Designing a nanobody against an MdcG protein

Our target is a Synergistaceae protein containing the C-terminal domain of the phosphoribosyl-dephospho-CoA transferase MdcG, and the sequence we use may cover just one domain. The site is mostly helical, with exposed aromatic and aliphatic side chains, several charged residues and a few neighboring loops.

Here is the target: MKLYKRHDMLDISFEGRARIFFDLMAKAESISMDVLKATILARYHNGYVPGIVRRGDISAYGEVNVGFVYPWRVSDSRLRIANIVYPNEILGVISPYILPYCEYQVESRCMAALKDVSLLLEAQKGHIGVIGSAALEIVTGYCYTDGNSDLDLIIQGQTLCDLTETYTVLAQIGQKHRVKIDAEVQLRNGYGIKADELFIGSQTLLGKSLCDVRLFNRENIIETLNSQEEFTWKLSQESQEKS

And here is our starting binder, a nanobody: QVQLQESGGGLVQAGGSLRLSCAASGGTGSLVAMAWFRQAPGKAREFAAGIFVEEDYTDYEDSVKGRFTISRDNAKNTMYLQMNSLKPEDTAVYYCAALYESRPSGDEIGDFPFYWGKGTQVTVSS

The predicted pose of the binder on its target:
């Protein structure tokens, strides 16, 4: 059974999208027609909206909890759908760690900041990914970012020393572009923590996993970071692709 | 305004067959999807069979696969549900539903009007 990580973006088959649509139609009295329209409309748009892996109840049969976030808004909020997908409905997986280095249009301060991340932190390729509105914009080609969008990043495989340097560069990029940069640090224990909480010196930090949320002691977080194996850049010819 | 006219319901013995029809009339825009839903007494309405028109894609709820067949007559804008090997648990009111896409008039998002028929009773006796 394939195991997916939080923030992975799943390419869902037409069959899966149709199943979700008909399920929503059956429940139309309990959900808005705008949600049904968004599901259909996303089918016709270039770059089909992906299913984003989210926290949820553990399935015994490999079902995956996903969220769909659509590019248009109703009452100042983007339309969102939560559902499950089955393994046979998943055509592919896009990791957030490849996205900063893809081809994309730079039409917002958020995307300009992301471009600087990819250039100024090139040595950290594979360790810094993008999530949220910017990630969706890259994957779908739809305009998810605007002049008020934060840049949401995800970081993996860094020691405290590397992370401190990364955090400093991110602060400089955020100031340059007048963009708030929010970074989530992925720990080997399967939990993500906010970088800001770590660098403001909090004694306890909130960690989020695929299954739950819990509090961590600061000292344990630092030890976990410093015990991570570093990625070897030289001679790494083995496939790092997800299947 | 689209009107959906269902027909073909009735009483049948277990193992028998019925053919439901849903004729769509009126309205503007392109037909995107049509489907049959059913609601047994005291139960929530559930999907039975559906078709996406442009993709010519049909889908069925697991309990009816192999027994029910959905089809369309494009010339008449009519959808059919052929129901074979009927079981008492197929007893329900069957509703036709249709989703249209109206062309946008300057909006980012088009209008997708959604219509239900009044339903037709299917009763399968043991």
């Amino acid at each position: 059974m394939k195991l997916y990580k939080r923030h992975d973006m799943l390419d869902i088959s037409f069959e899966g999208r149709a199943r979700i649509f008909f399920d929503l139609m059956a429940k139309a009295e309990s959900i808005s027609m705008d949600v049904l329209k968004a599901t259909i409309l996303a089918r016709y748009h270039n770059g089909y909206v992906p299913g984003i892996v989210r926290r949820g109840d553990i399935s015994a049969y490999g079902e995956v909890n996903v969220g769909f976030v659509y590019p248009w808004r109703v009452s100042d909020s983007r339309l969102r759908i939560a559902n499950i997908v089955y393994p046979n409905e998943i055509l592919g997986v896009i990791s957030p760690y490849i996205l900063p280095y893809c081809e994309y249009q730079v039409e917002s301060r958020c995307m300009a900041a992301l471009k600087d991340v990819s250039l100024l932190l090139e040595a950290q390729k594979g360790h810094i990914g993008v999530i949220g509105s910017a990630a969706l914009e890259i994957v779908t080609g739809y305009c998810y970012t605007d002049g008020n969008s934060d840049l949401d990043l995800i970081i993996q495989g860094q020691t405290l020393c590397d992370l401190t340097e990364t955090y400093t560069v991110l602060a400089q990029i955020g100031q340059k572009h007048r963009v708030k940069i929010d970074a989530e640090v992925q720990l080997r224990n399967g939990y993500g923590i906010k970088a800001d909480e770590l660098f403001i010196g909090s004694q306890t930090l909130l960690g989020k996993s695929l299954c739950d949320v819990r509090l961590f002691n600061r000292e344990n977080i630092i030890e976990t970071l410093n015990s991570q194996e570093e990625f070897t850049w030289k001679l790494s010819q083995e496939s790092q692709e997800k299947s | 305004q689209v009107q959906l006219q269902e027909s073909g319901g009735g009483l049948v013995q277990a193992g028998g067959s019925l053919r439901l029809s849903c004729a769509a009339s009126g309205g503007t825009g392109s037909l995107v999807a049509m489907a049959w839903f059913r609601q047994a007494p005291g139960k929530a309405r559930e999907f039975a069979a559906g078709i996406f028109v442009e993709e010519d894609y049909t889908d069925y709820e697991d309990s009816v696969k192999g027994r029910f067949t959905i089809s369309r007559d494009n010339a008449k804008n009519t959808m059919y549900l052929q129901m074979n090997s009927l079981k008492p648990e197929d007893t329900a009111v069957y509703y036709c539903a249709a989703l249209y896409e109206s062309r946008p008039s300057g909006d980012e998002i088009g209008d997708f009007p959604f219509y239900w028929g009044k339903g037709t009773q299917v009763t399968v006796s043991s």

Residues are numbered sequentially along each chain, rather than by an antibody scheme. Nothing here has been tested at the bench: the structures and all effects on binding are computed. Every mutation is in the binder, and each variant is compared with the baseline, the best design so far.

1. We begin with glycine 50 to phenylalanine, in CDR2, which is predicted to be very harmful. Gly50 only grazes the target's Phe22, and the variant has no reliable binding pose. Plausibly there is no room for a ring where glycine has only a hydrogen.

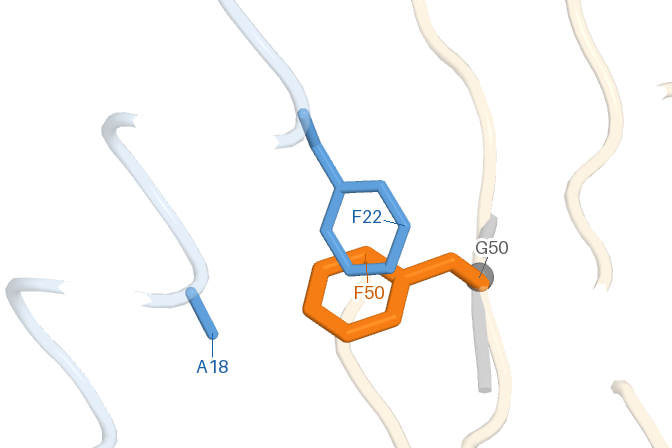
Glycine 50 to phenylalanine, overlaid on the baseline pose near target Ala18 and Phe22, with the old side chain gray, the new one orange and target residues blue. Each close-up shows one of several predicted models, with close polar atoms joined by dashes; some don't hold up in repeat predictions, and the text doesn't count them.

2. Next, glycine 50 to phenylalanine is paired with leucine 99 to tyrosine, in CDR3, and the calculation strongly disfavors the pair. Leu99 rests against target Phe21 and Ile40, but the variant cannot be placed with confidence. Since Phe50 has that effect alone, we learn little about Tyr99.

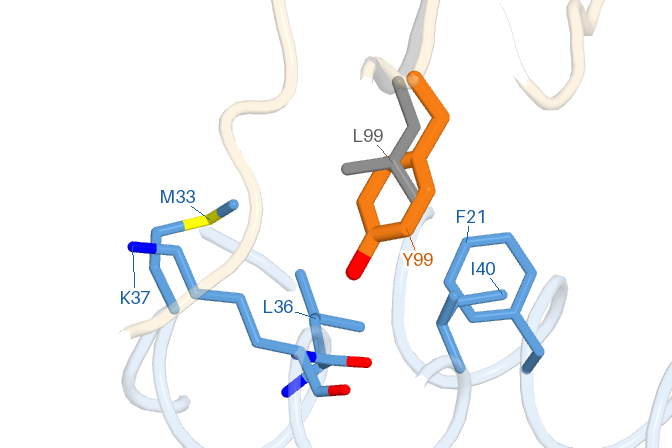
Leucine 99 to tyrosine, overlaid on the baseline pose near target Phe21, Lys37 and Ile40.

3. Glycine 50 to alanine with phenylalanine 112 to serine is expected to reduce affinity sharply. Again no convincing pose emerges. Phe112, in CDR3, lies against target Lys37, Ile40 and Leu41, a largely greasy surface that a small, polar serine could hardly cover. Crowding at position 50 may also contribute.

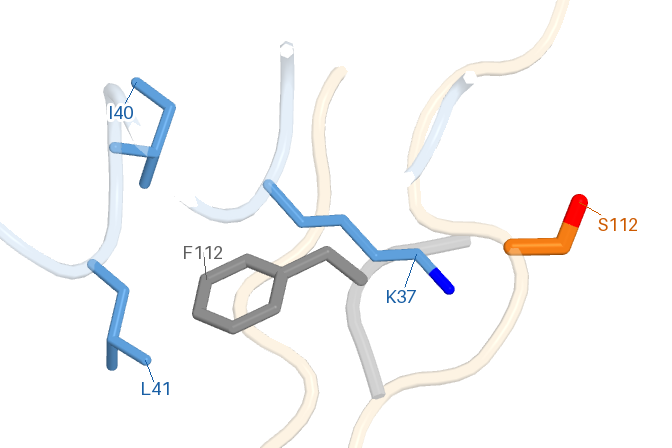
Phenylalanine 112 to serine, overlaid on the baseline pose near target Lys37, Ile40 and Leu41.

4. Now take tyrosine 57 to arginine, isoleucine 109 to glutamine and phenylalanine 114 to tyrosine. Together they are predicted to be very harmful, leaving the pose uncertain. In the baseline, Tyr57 meets target Phe14, Glu15 and Ala18; Ile109 meets Leu41 and Trp72; and Phe114 meets Met25 and Met33. All three mutations add polarity at mostly nonpolar contacts, so we cannot single one out.

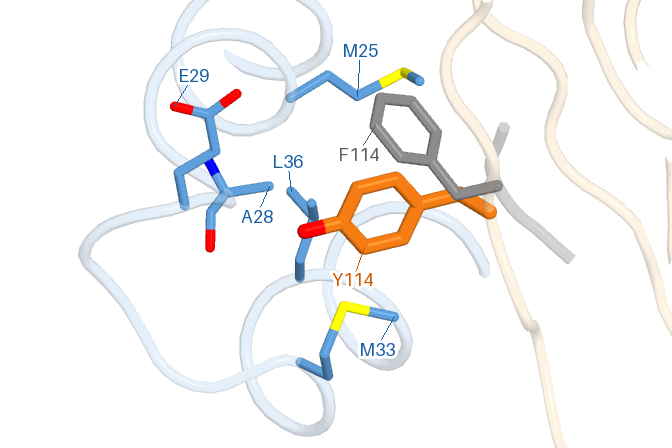
Phenylalanine 114 to tyrosine, with target Met25, Ala28 and Met33.

5. Leucine 99 to phenylalanine, on its own, is expected to enhance affinity. The ring keeps leucine's partners, target Phe21 and Ile40, while the binder's Pro104 gains contact with target Trp72. A larger, flat side chain probably fills this hydrophobic spot better. We carry Phe99 forward.

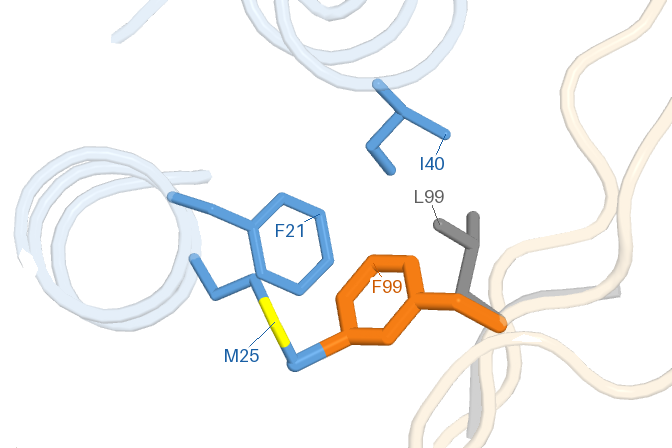
Leucine 99 to phenylalanine, with target Phe21, Met25 and Ile40.

6. The calculation disfavors the combination of phenylalanine 99 to glycine, serine 102 to glycine and aspartate 107 to glutamate, all in CDR3. Position 99 gives up target Phe21 and Ile40 and merely brushes Met25. Position 102 loses its faint touch on target Leu41, and position 107 trades a backbone hydrogen bond with target Arg73 for a glancing contact with Trp72. Losing the ring is a likely cost, though it is not isolated here.

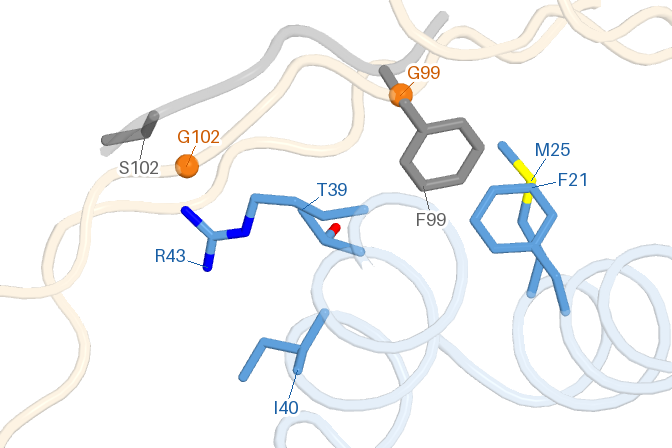
Phenylalanine 99 to glycine and serine 102 to glycine, with target Phe21, Met25 and Ile40.

7. What about phenylalanine 99 to tryptophan? It is predicted to be harmful. Tryptophan still lies against target Phe21 and Ile40, but the binder's Pro104 loses target Trp72. Perhaps the double ring overfills the space and nudges the loop, so we keep phenylalanine.

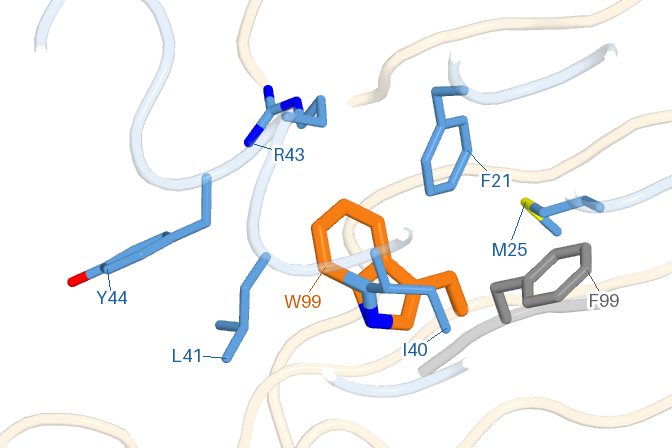
Phenylalanine 99 to tryptophan, with target Phe21, Met25 and Ile40.

8. Phenylalanine 52 to histidine, glutamate 55 to aspartate and phenylalanine 112 to leucine together are expected to reduce affinity greatly. No dependable pose remains. In the baseline's CDR2, Phe52 sits among target Phe14, Ala18, Phe21, Phe22 and Arg43, while Glu55 touches Phe14 and forms a salt bridge with Arg43. Histidine is more polar, aspartate has less reach, and leucine may cover target Lys37 and Ile40 less well. Any of these could matter.

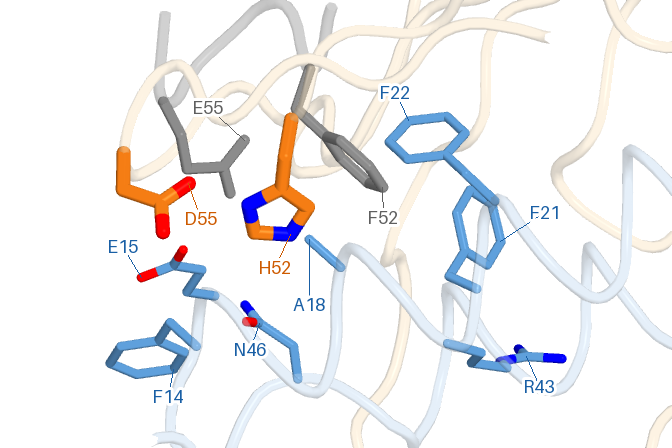
Phenylalanine 52 to histidine and glutamate 55 to aspartate, with target Phe14, Phe21, Phe22 and Arg43.

9. Phenylalanine 52 to tryptophan, alone, is disfavored by the calculation. The new ring retains target Phe14, Ala18, Phe21 and Phe22 but loses Arg43. Extra bulk buys no new partners, which suggests that phenylalanine already fits this aromatic cluster well.

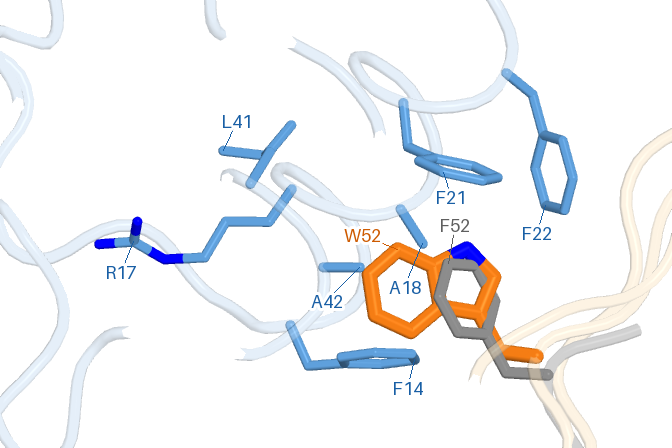
Phenylalanine 52 to tryptophan, with target Phe14, Ala18, Phe21 and Phe22.

10. Next door, isoleucine 51 to aspartate is predicted to be harmful. Either residue only skims target Phe22. Elsewhere, the binder's Trp116 gains target Met25 and its Pro104 loses target Trp72. These contacts do not really explain the result. This isoleucine usually faces a nanobody's core, where a charge could unsettle CDR2.

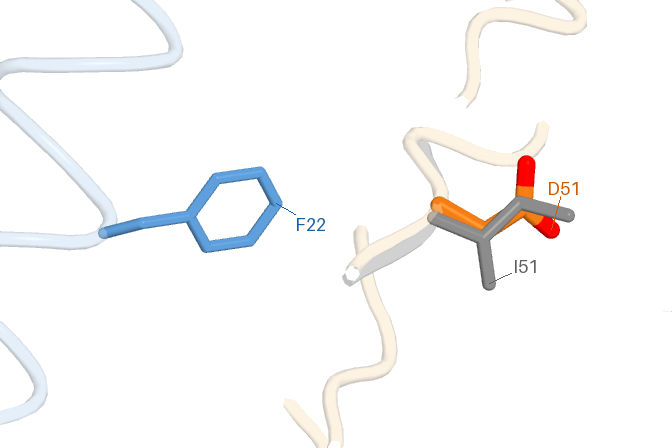
Isoleucine 51 to aspartate, with target Phe22.

11. Alanine 33 to valine, in CDR1, with glutamate 101 to arginine, in CDR3, is expected to enhance affinity substantially. Valine keeps alanine's contact with target Phe21 and adds Phe22. Arginine lies against target Tyr44, which glutamate scarcely reached. The binder's Ala35 also gains target Met25, and its Phe99 gains Met33 and Lys37, although the Pro104 contact with target Trp72 goes. The interface seems to settle more snugly, but we cannot divide the credit. Both mutations join the baseline.

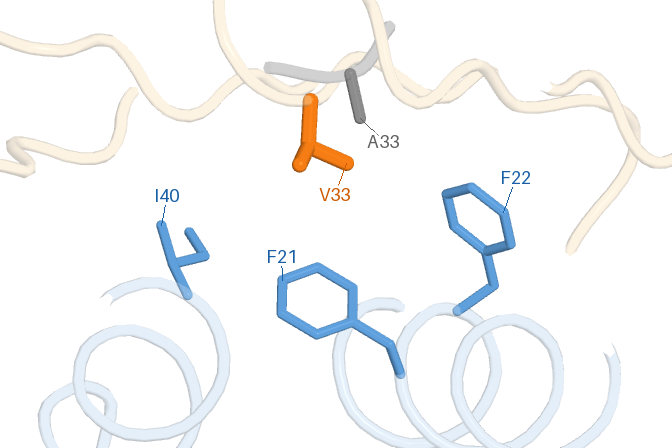
Alanine 33 to valine, with target Phe21, Phe22 and Ile40.

12. Phenylalanine 52 to tyrosine, aspartate 59 to glycine and phenylalanine 99 to glycine are jointly predicted to be harmful. The pose shifts. Tyr52 hydrogen-bonds to the backbone of target Thr39 but loses Phe21 and Arg43. Position 59 nearly lets go of target Phe22, and position 99 shrinks from a broad hydrophobic contact to a light touch on target Ile40. The binder's Val33 and Ala35 lose contacts too, while its Phe114 gains target Leu36. The new contacts apparently cannot repay so much lost packing.

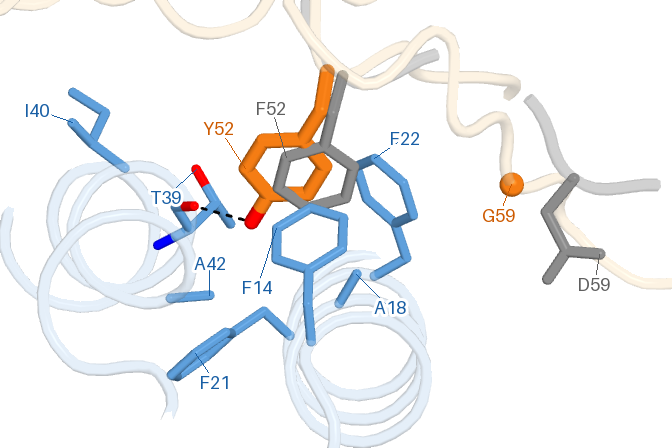
Phenylalanine 52 to tyrosine and aspartate 59 to glycine, with target Phe21, Phe22 and Thr39.

13. In CDR3, glutamate 108 to threonine, isoleucine 109 to leucine and glycine 110 to serine are favored by the calculation. Position 109 keeps target Lys37 and Ala38, and exchanges Asp34 and Trp72 for Leu41 and Leu79. Before and after, position 108 just grazes target Leu41 and position 110 has no lasting contact. Leucine may suit this aliphatic patch better, though its neighbors could help by reshaping the loop. We keep all three.

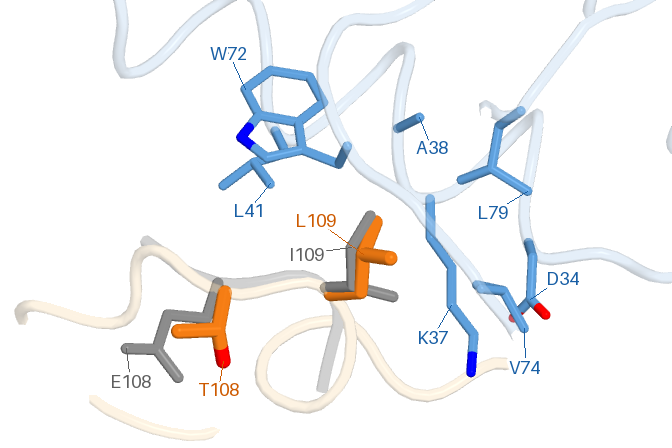
Isoleucine 109 to leucine and glutamate 108 to threonine, with target Lys37, Ala38, Leu41 and Leu79.

14. Combining phenylalanine 52 to valine, glutamate 55 to aspartate and phenylalanine 99 to tryptophan is expected to reduce affinity severely. The variant has no trustworthy pose. It removes a ring from the target's aromatic cluster, shortens the partner of target Arg43, and enlarges a residue already surrounded by target side chains. Only the tryptophan has been tried alone, on an earlier baseline.

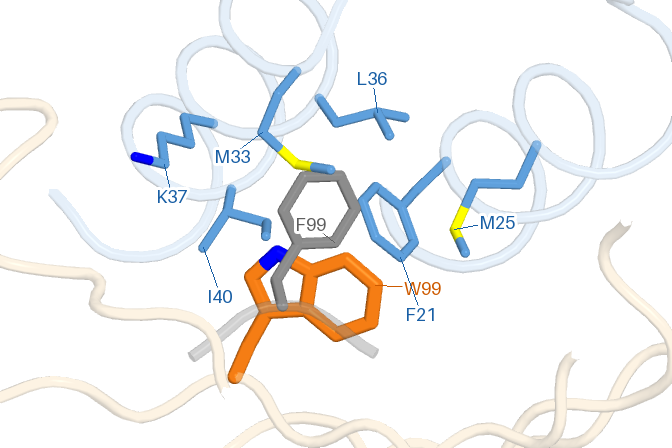
Phenylalanine 99 to tryptophan, with target Phe21, Met25, Met33, Leu36, Lys37 and Ile40.

15. Phenylalanine 52 to valine, tyrosine 57 to leucine and phenylalanine 99 to leucine are strongly disfavored by the calculation. Here too the pose is unresolved. The original rings cover the target from Phe14 to Ile40, and smaller aliphatic side chains presumably leave gaps, though their separate costs are unknown.

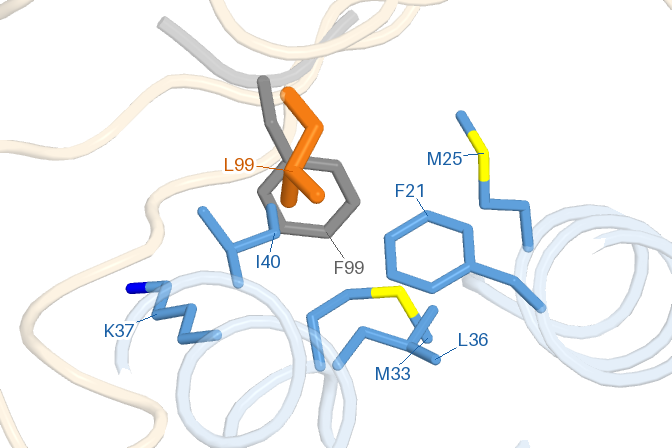
Phenylalanine 99 to leucine, overlaid on the baseline pose near target Phe21, Met25 and Ile40.

16. Aspartate 107 to leucine is predicted to be harmless, but no real help. A backbone hydrogen bond to target His45 gives way to packing against Leu41, Tyr44 and His45. The gain and loss may simply cancel, and the baseline keeps Asp107.

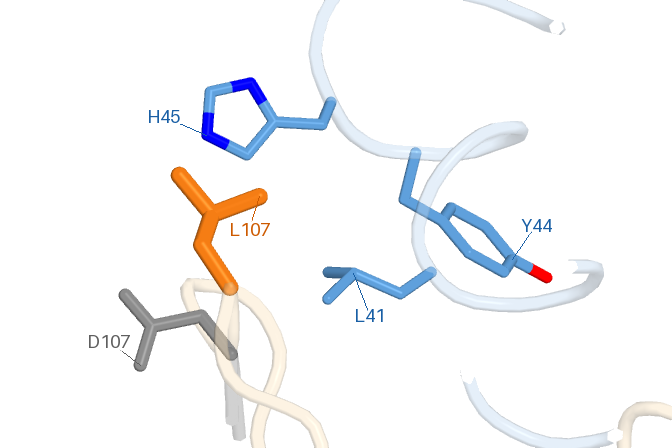
Aspartate 107 to leucine, with target Leu41, Tyr44 and His45.

So the best design is variant 13, which carries Val33, Phe99, Arg101, Thr108, Leu109 and Ser110. The calculation favors it strongly over the start and gives it a confident interface.

Its sequence is: QVQLQESGGGLVQAGGSLRLSCAASGGTGSLVVMAWFRQAPGKAREFAAGIFVEEDYTDYEDSVKGRFTISRDNAKNTMYLQMNSLKPEDTAVYYCAAFYRSRPSGDTLSDFPFYWGKGTQVTVSS

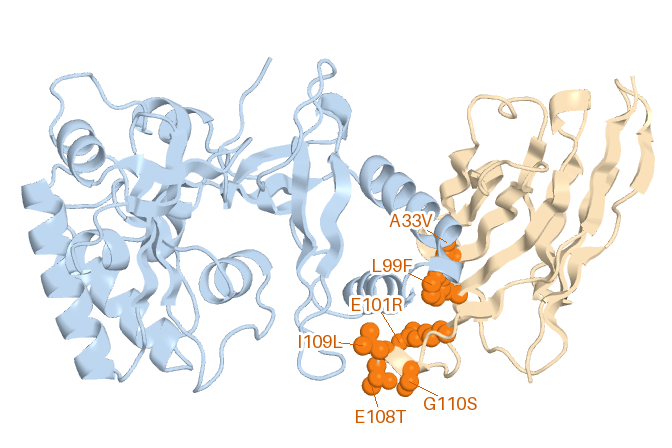
The final complex, with the target pale blue, the binder pale orange and side chains that differ from the start as orange spheres.

What does this target want? The predictions favor close hydrophobic packing along its helices. Phenylalanine is the preferred ring at binder position 52, against target Phe14, Ala18, Phe21 and Phe22, and at position 99, against target Phe21, Met25, Met33 and Ile40. The binder's Tyr57, Phe112 and Phe114, with framework Phe37 and Phe47, extend that aromatic surface. As parts of combinations, the predictions also favor valine at 33 beside target Phe21 and Phe22, arginine at 101 against target Tyr44, and leucine at 109 against target Leu41 and Leu79. Salt bridges complete the modelled interface, from binder Glu55 to target Arg43 and from binder Arg45 to target Glu29.

The same predictions argue against a ring at binder position 50, aspartate at 51, tryptophan at 52 or 99, and replacing several interface rings at once with smaller or more polar side chains.